Interviewer: How does a small helical binder cover exposed aromatic rings while also satisfying the charged and polar groups around them? That is the problem at this site on an MmcQ/YjbR family DNA-binding protein from Actinomycetes.

The target sequence is: MNGKALQGTAQKRAEELPATTLYSFEPGWEAARVVDKWFMLMTEVPGRPVVIVKSRPDDALALCAAYADITPGYHMNKRHWITLAPGNSIDKKLVRDLVTESYRLVVGNLPKSRRPVDPMRFGTG

The starting minibinder, of 91 residues, is: GLEEDIAFFKRLAKVVIRLSDKNDSTELDQAISYLNLNIDALKELLENGGSEEEVEAVKRKLRGRLAQHDEYLRAQGNPELARFLDEAKRR

Computed backbone of the complex, before any changes:
């Protein structure tokens, strides 16, 4: 998938998730956040639009090994974050699923009283 | 100098990364991102001969981002991090 499709897919999915706000936190950098916690970043690594999402450490290792277009998180903790780049190894469904999973992880780390949704039940249907 | 400041902020970032490896925290992740972004900006100024005014603007931004996370970072109870945070205010 191309870079415009990659970022457009990720942004559309993030906007569908409850209590999400998108904003520019630095020139050339956008983030999606829930209760002020980032779950998705978008930037351009010279000539390459990318999407950066949170992942469990074991999943991050497996995804980076399985997908040519997935690498450790750019400017983020590389144990917890992955970078999705344009290319032929990823598609719209995978991008949407990874954005959703990142959201669930971030919401799951919020104090229970601050969670907009139950992360154990969200997106299970 | 600028090289020394870059080296200092890189060491501070490494401490925060080690904490993030042990304790899954999105606030630590956000602090790491701001450190890396501004360290890269300082490195570009070093390589390209940036003015003293440009360097100070980036350092002021970096200190401001550290201030946003100061209470949370100190609450981690790491004495080394607390010393780095105190020193960062003087750079």
């Amino acid at each position: 998938m191309n870079g415009k499709a990659l970022q457009g897919t990720a942004q559309k999915r993030a906007e569908e998730l409850p209590a999400t706000t998108l904003y520019s936190f630095e020139p050339g950098w956008e983030a999606a956040r829930v209760v002020d916690k980032w779950f998705m970043l978008m930037t351009e690594v010279p000539g390459r639009p990318v999407v950066i999402v949170k992942s469990r450490p074991d999943d991050a290792l497996a995804l980076c090994a399985a997908y040519a277009d997935i690498t450790p998180g750019y400017h983020m903790n590389k144990r917890h974050w992955i970078t999705l780049a344009p290319g032929n190894s990823i598609d719209k469904k995978l991008v949407r699923d990874l954005v959703t999973e990142s959201y669930r992880l971030v919401v799951g780390n919020l104090p229970k009283s601050r969670r907009p949704v139950d992360p154990m039940r969200f997106g299970t249907g | 100098g600028l090289e020394e400041d870059i080296a200092f902020f890189k060491r501070l970032a490494k401490v925060v990364i080690r904490l993030s490896d042990k304790n899954d925290s999105t606030e630590l992740d956000q602090a790491i991102s701001y450190l890396n972004l501004n360290i890269d900006a300082l490195k570009e100024l070093l390589e390209n001969g940036g003015s003293e005014e440009e360097v100070e603007a980036v350092k002021r931004k970096l200190r401001g981002r550290l201030a946003q996370h100061d209470e949370y970072l100190r609450a981690q109870g790491n004495p080394e991090l607390a010393r780095f945070l105190d020193e960062a205010k003087r750079r």

Designer: Burying rings is generally favorable, but polar groups that lose their water need new partners. The binder meets this surface mainly with its second helix, flanked by the first and third. Every structure and outcome here comes from a computer prediction, with no experiment behind it. Each design is compared with the template, meaning the best design so far.

Interviewer: What happens with Q68→E, in the binder's third helix?

Designer: Q68 has no steady contact with the target, and the change is predicted to be harmless. The glutamate finds no partner either, which probably explains the indifference. The template keeps Q68.

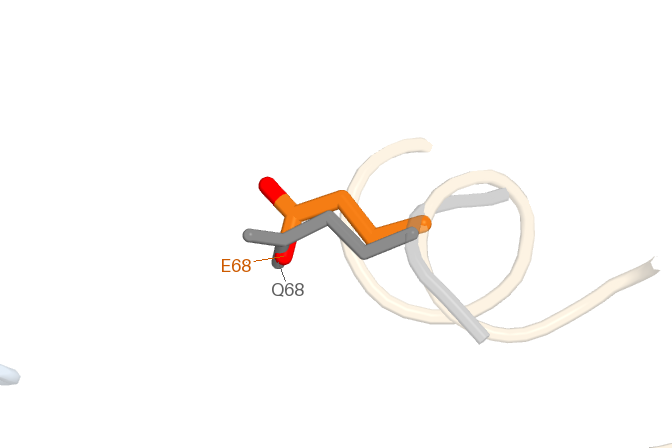
Q68→E, with the old side chain gray and the new one orange; target residues, blue in the close-ups, are too distant to appear here. In every panel, a dashed line is a polar contact in that particular model; the discussion ignores those that don't recur across predictions.

Interviewer: And S20→N, in the first helix?

Designer: S20 hydrogen-bonds to target N77. The design comes out level in the prediction and is not kept. Asparagine only grazes target N77 and H80, suggesting that the serine's bond is dispensable.

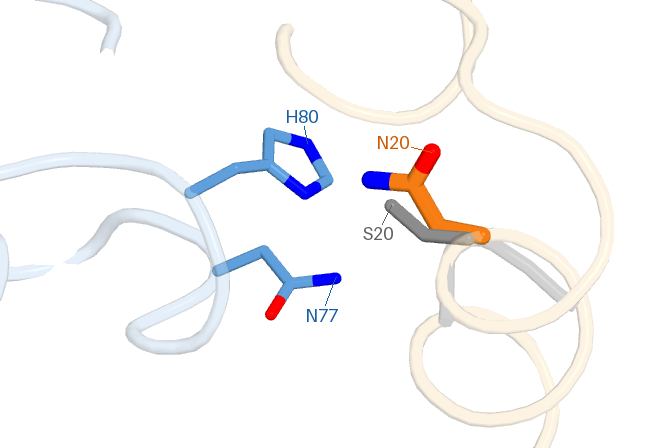
S20→N beside target N77 and H80.

Interviewer: What about D21→H + S33→V + Y34→I + N36→L?

Designer: D21 hydrogen-bonds to target N77 and rests on R79. In the second helix, S33 touches target W38 and M76, Y34 lies against target F25 and W38, and N36 bonds to the backbone of target H75. The result is a predicted loss, so the template stays. V33 reaches target F25, but I34 leaves W38, both hydrogen bonds disappear, and binder D29 loses its salt bridge to target K54. The missing polar contacts may outweigh the new packing, though no single change can be blamed.

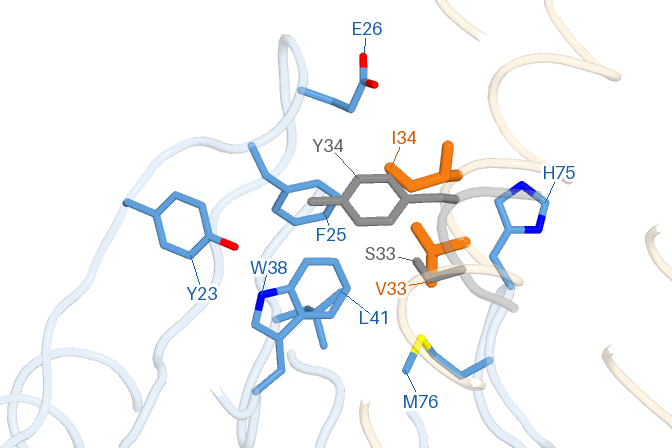
S33→V + Y34→I among target F25, W38 and M76.

Interviewer: How does S20→Y fare?

Designer: It replaces the serine bonded to target N77 with a large ring. This design is less likely to bind, by the model, and is dropped. Tyrosine lies against target N77 and H80 and hydrogen-bonds to K54, but binder D21 loses its bond to N77. The bulk may disturb its neighbor.

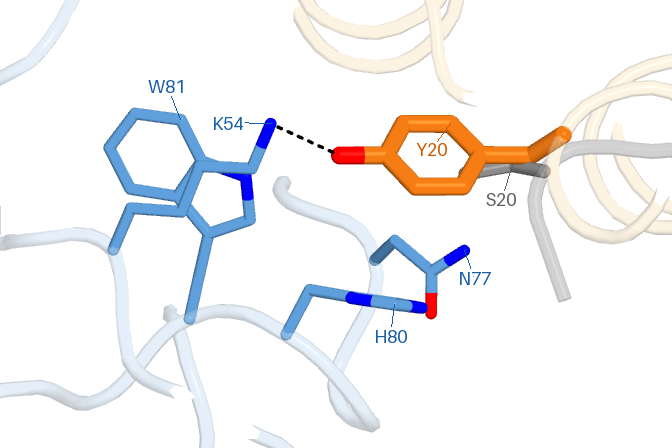
S20→Y with target K54, N77, H80 and W81.

Interviewer: What of S20→N + T26→S + Q30→R + N36→S?

Designer: S20 bonds to target N77. T26, early in the second helix, touches target K37 and W38 and bonds to K54. Q30 and N36 bond to the target backbone at W38 and H75, respectively. This design comes out ahead in the prediction and becomes the template. N20 keeps the N77 bond and adds a backbone hydrogen bond with target H80, while S26 touches only K37. R30 lies on target W38 and bonds to the backbone of target D36, and binder S36 bonds to H75. Arginine's reach may help, but the credit belongs to the set.

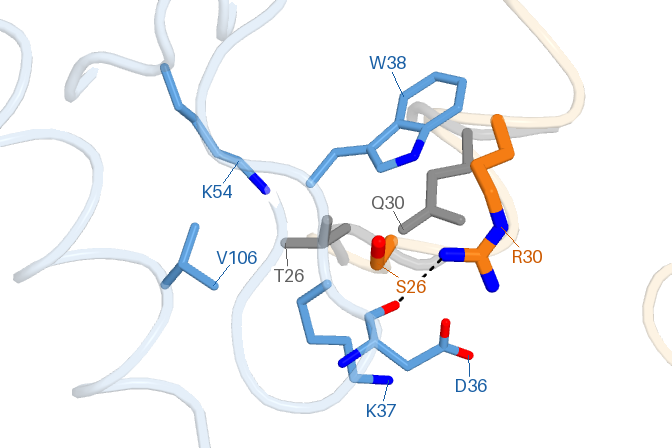
T26→S + Q30→R near target D36, K37, W38 and K54.

Interviewer: Then D24→E + E27→D + R30→Q + S33→D?

Designer: D24, in the binder's loop, forms a salt bridge with target K54 and a hydrogen bond with N109. E27 has no steady partner now, R30 bonds to target D36, and both R30 and S33 touch target W38. The predicted loss is large, and the template stands. The model cannot place the binder reliably, so there are no contacts to interpret. A carboxylate at position 33, against nonpolar rings, is one possible cost.

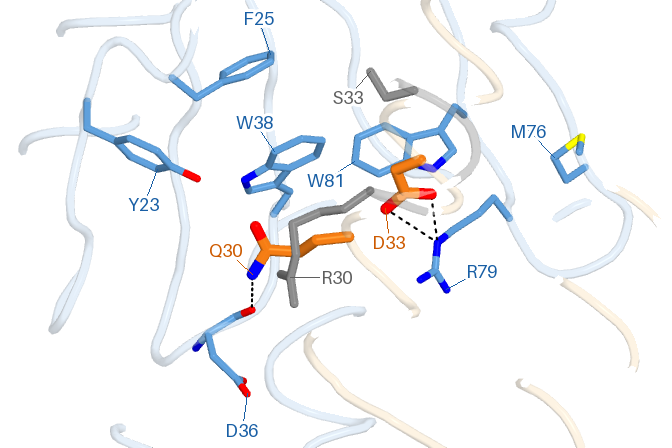
S33→D + R30→Q with target F25, D36, W38 and M76.

Interviewer: What does I32→V do?

Designer: I32, in the second helix, rests on target M76. Trimming it by one carbon is predicted to be helpful, and V32 joins the template. Valine still touches M76, while binder R30 gains a salt bridge to target D36 and binder D24 reaches target H80. Binder N20 trades its bond to N77 for packing. Perhaps the smaller side chain lets the helix settle differently.

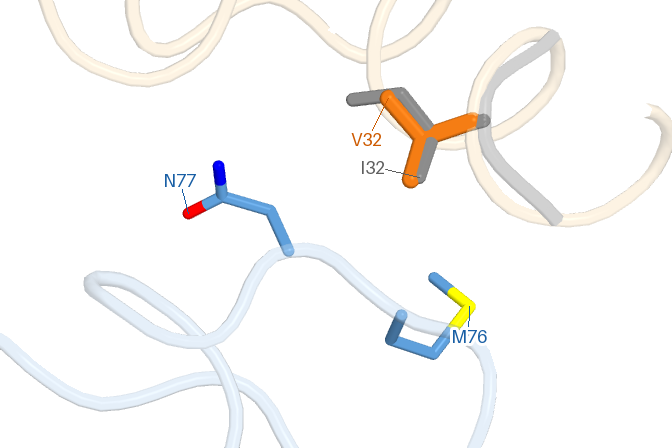
I32→V beside target M76 and N77.

Interviewer: How about I17→T + S36→N + L37→N + R65→T?

Designer: I17, in the first helix, grazes target N77. S36 bonds to target H75, and L37 sits against target E26, W29 and H75. From the third helix, R65 pairs with target E26 and bonds to the backbone of F25. The design falls far behind in the prediction and is discarded. T17 touches N77, N36 bonds to H75's backbone, and N37 bonds to E26 and H75. However, T65 has no steady partner, and binder K61 also loses its salt bridge to E26. The new hydrogen bonds apparently cannot replace the leucine's nonpolar surface and those charge pairs.

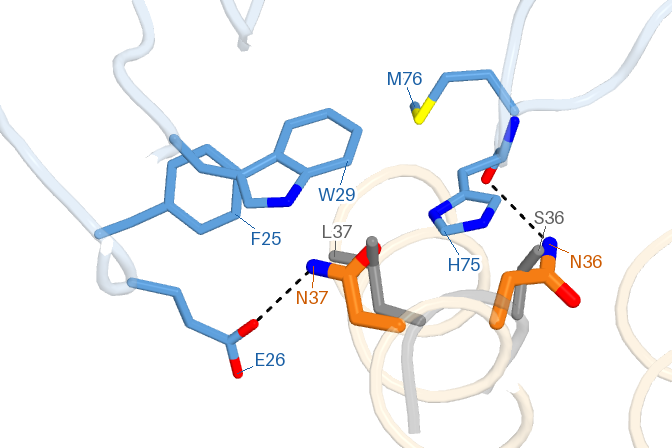
L37→N + S36→N near target E26, W29 and H75.

Interviewer: And D21→S + D29→E + Y34→R + R65→P?

Designer: D21 bonds to target N77, while D29 pairs with target K54 and hydrogen-bonds to W81. Y34 covers target F25 and W38, and R65 holds target E26 and F25. By the model, this design is far less likely to bind, so nothing carries forward. No dependable arrangement emerges. Proline could disrupt the third helix, and a longer acid could fit poorly at position 29, but both ideas are conjecture.

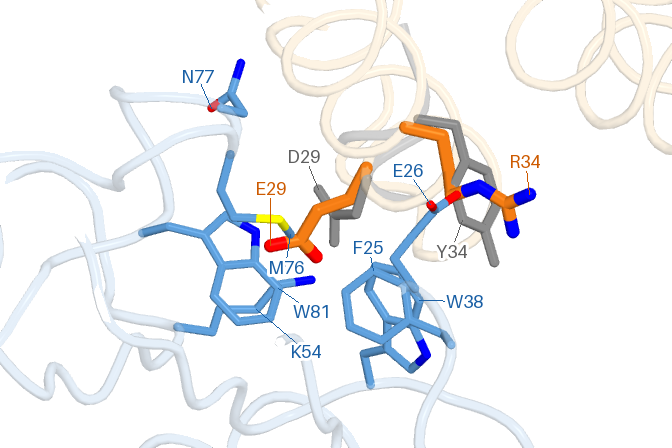
D29→E + Y34→R, laid onto the template's pose, with target F25, W38, K54 and W81.

Interviewer: What comes of D29→M + R30→V + Y34→I + L37→R?

Designer: All lie in the second helix. D29 and R30 pair with target K54 and D36, Y34 touches target F25 and W38, and L37 meets target E26, W29 and H75. The set is predicted to be very harmful and is left behind. The binder's position becomes uncertain. Plausibly, it now offers nonpolar groups to charges and a charge to rings.

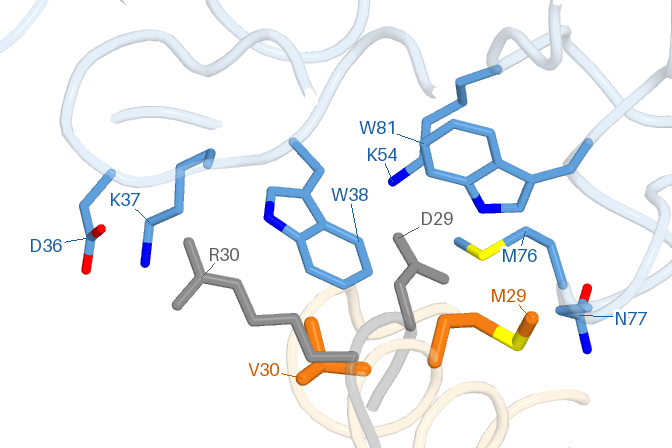
D29→M + R30→V, overlaid on the template's pose, near target D36, W38, K54 and W81.

Interviewer: What about D21→L + R30→K + S33→D + D40→L?

Designer: D21 contacts target N77 and R79, and R30 contacts target D36 and W38. S33 touches target W38 and M76 and bonds to the backbone of H75, a residue that binder D40 also touches. The outcome is a heavy predicted loss, leaving the template as it is. Without a trustworthy complex, the cause stays open. Aspartate at position 33 is again a suspect, but again has company.

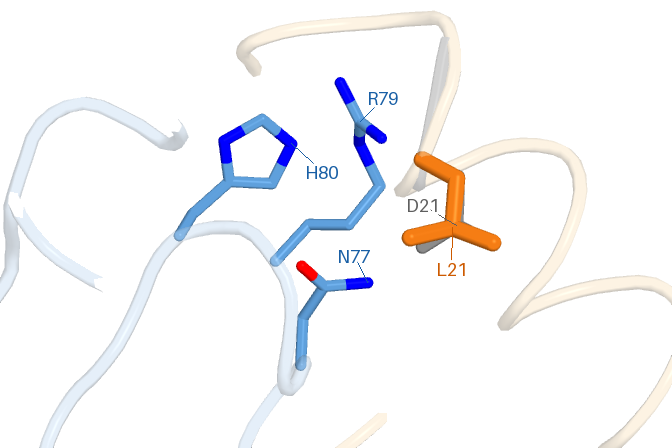
D21→L, placed on the template's pose, beside target N77, R79 and H80.

Interviewer: How does L37→F do alone?

Designer: The leucine nestles against target E26, W29 and H75. Phenylalanine comes out far behind in the prediction, so L37 stays. The ring keeps those partners and adds target F25, while binder R65 loses its bond to that residue's backbone. These contacts hardly explain so large a drop, though a rigid ring may fit the space poorly.

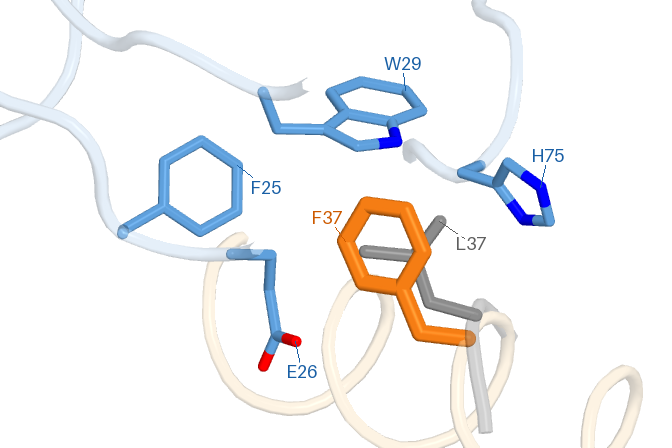
L37→F among target F25, E26, W29 and H75.

Interviewer: And R30→Y?

Designer: Arginine lies on target W38 and engages both the backbone and the charge of target D36. The change is predicted to be harmful and is not adopted. Tyrosine preserves the packing on W38 and the backbone bond but cannot form the salt bridge, a likely cost. Binder S33, Y34 and R65 also lose contacts.

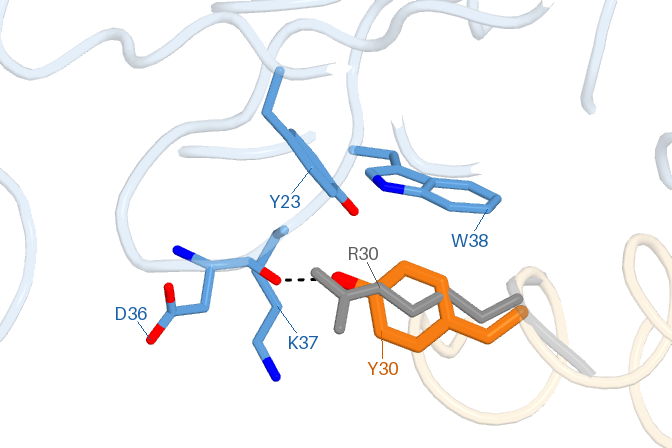
R30→Y with target Y23, D36, K37 and W38.

Interviewer: What happens with S33→T?

Designer: Serine touches target W38 and M76 and bonds to H75's backbone. The prediction is essentially unchanged, and so the template keeps serine. Threonine retains those contacts and reaches target F25, but binder V32 comes off M76, so the effects may cancel.

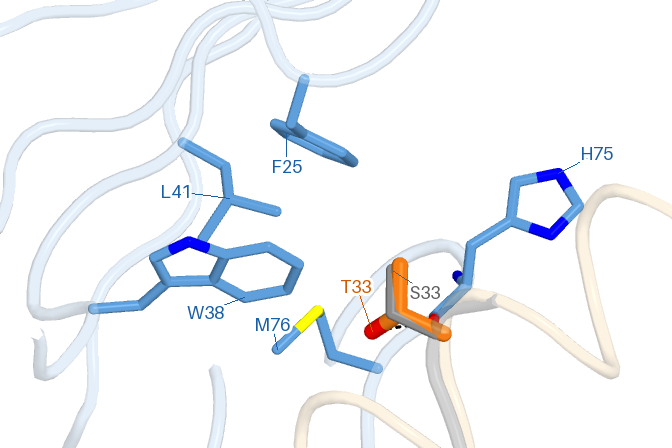
S33→T among target F25, W38, H75 and M76.

Interviewer: Then D21→S + D29→L + V32→I + S36→H?

Designer: D21 bonds to target N77, D29 to target K54 and W81, and S36 to target H75, while V32 rests on target M76. Binding becomes much less likely, by the model, and the design is set aside. It has no convincing placement on the target. Removing the acid at position 29 could contribute, but this design does not isolate it.

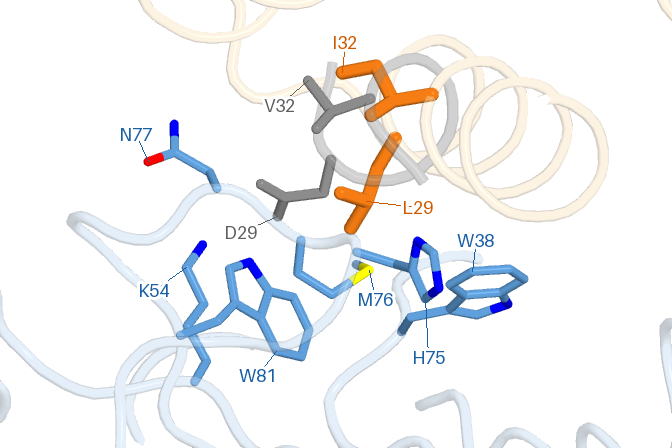
D29→L + V32→I near target K54, M76 and W81.

Interviewer: What does R65→K do?

Designer: Arginine pairs with target E26 and bonds to F25's backbone. The swap is neutral in the prediction, and R65 remains. Lysine only brushes E26, which suggests that the arginine's particular bonds matter little, perhaps because binder K61 also pairs with that glutamate.

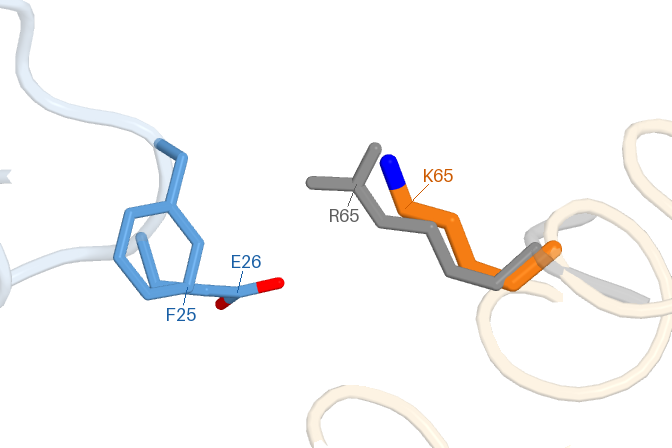
R65→K beside target F25 and E26.

Interviewer: How about D29→I?

Designer: Aspartate forms a salt bridge with target K54, and both touches and hydrogen-bonds to W81. Replacing it brings a large predicted loss, so D29 stays. Isoleucine still touches W81 but can make neither polar interaction. Binder N20 and D24 lose their hold on target H80, and binder R30 ends up near the like charge of target R33. The aspartate seems to be an anchor that also positions its neighbors.

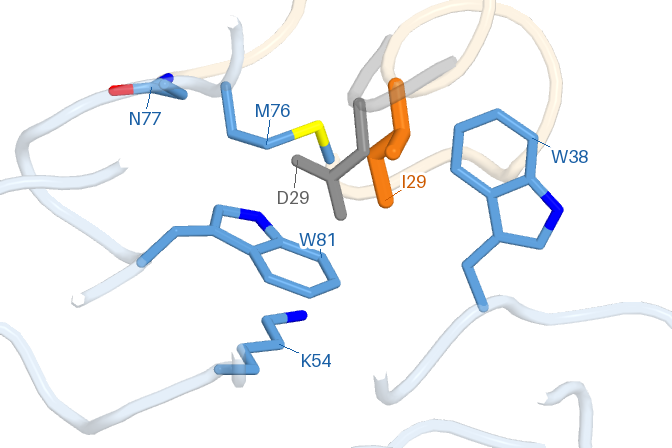
D29→I with target K54, M76 and W81.

Interviewer: And S33→F?

Designer: The serine touches target W38 and M76 and bonds to the backbone of H75. Phenylalanine gives a predicted gain and enters the template. It gives up the hydrogen bond, but its ring contacts target F25, E26, W29, W38, L41, H75 and M76. It probably fills a largely nonpolar pocket that serine and threonine leave mostly empty. That appears to outweigh binder Y34 leaving target F25 and W38, and binder R65 losing its bond to F25.

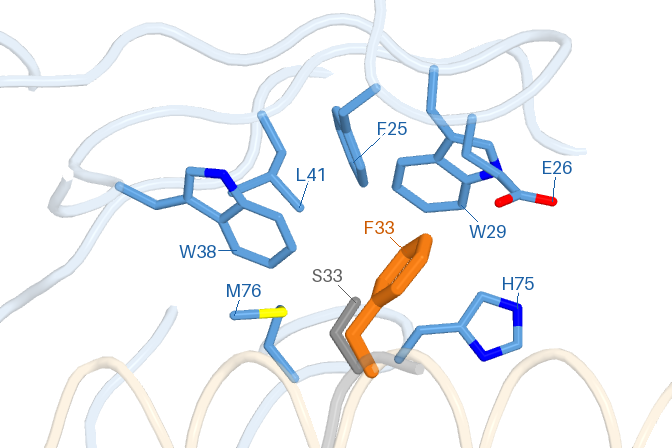
S33→F among target F25, W29, W38, L41, H75 and M76.

Interviewer: What of N20→S + R30→Q + F33→S + S36→N?

Designer: These restore starting residues. N20 contacts target N77 and H80, R30 holds target D36 and W38, F33 occupies the pocket, and S36 bonds to target H75. The design comes out behind in the prediction, and the template holds. S20 bonds to N77 and N36 to H75's backbone, but Q30 keeps only W38, and S33 only W38 and M76. Emptying the pocket and releasing D36 probably cost more than is recovered elsewhere, such as by binder E27 pairing with target K37.

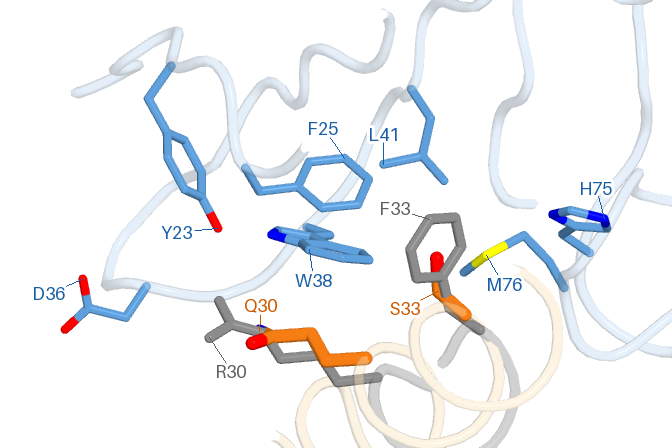
F33→S + R30→Q near target F25, D36, W38 and M76.

Interviewer: Which design is the best overall?

Designer: It carries S20→N + T26→S + Q30→R + I32→V + S33→F + N36→S. By the model, it is far more likely to bind than the starting design, and its interface is predicted with confidence.

Its sequence is: GLEEDIAFFKRLAKVVIRLNDKNDSSELDRAVFYLSLNIDALKELLENGGSEEEVEAVKRKLRGRLAQHDEYLRAQGNPELARFLDEAKRR

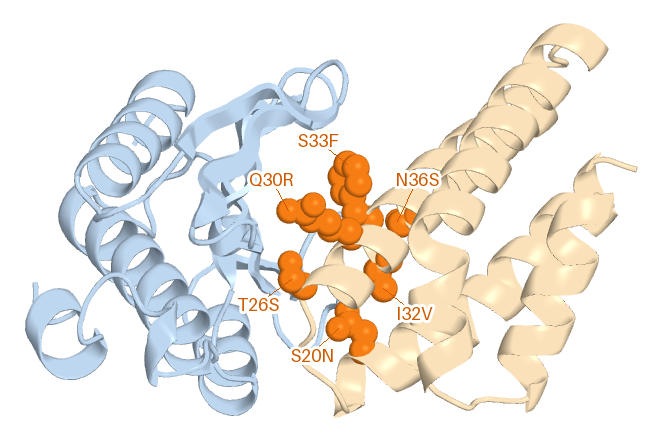
The whole final complex, with the target pale blue, the binder pale orange and the side chains that differ from the start as orange spheres.

Interviewer: So what does this target want from a binder?

Designer: The predictions favor a second helix with a nonpolar center and matched charges beside it. On the binder, that means phenylalanine at 33 for the aromatic pocket, leucine at 37 against target W29 and H75, and valine at 32 on target M76. Aspartate at 29 serves target K54 and W81, and arginine at 30 serves target D36 and W38. Single changes support each of these choices.

Around the edge, the favored design stays polar, although the evidence for individual residues is weaker. Binder N20, D21 and D24 engage target N77, H80 and K54, binder S36 bonds to target H75, and binder K61 and R65 face target E26, with lysine tolerated at 65.

The predictions argue against a nonpolar replacement for binder D29, and against rings at 20, 30 or 37, even where they add contacts. Aspartate at 33 also looks unwelcome, though it appears only alongside other changes. They favor adding aromatic bulk where the target has a pocket for it, while keeping the neighboring charges paired.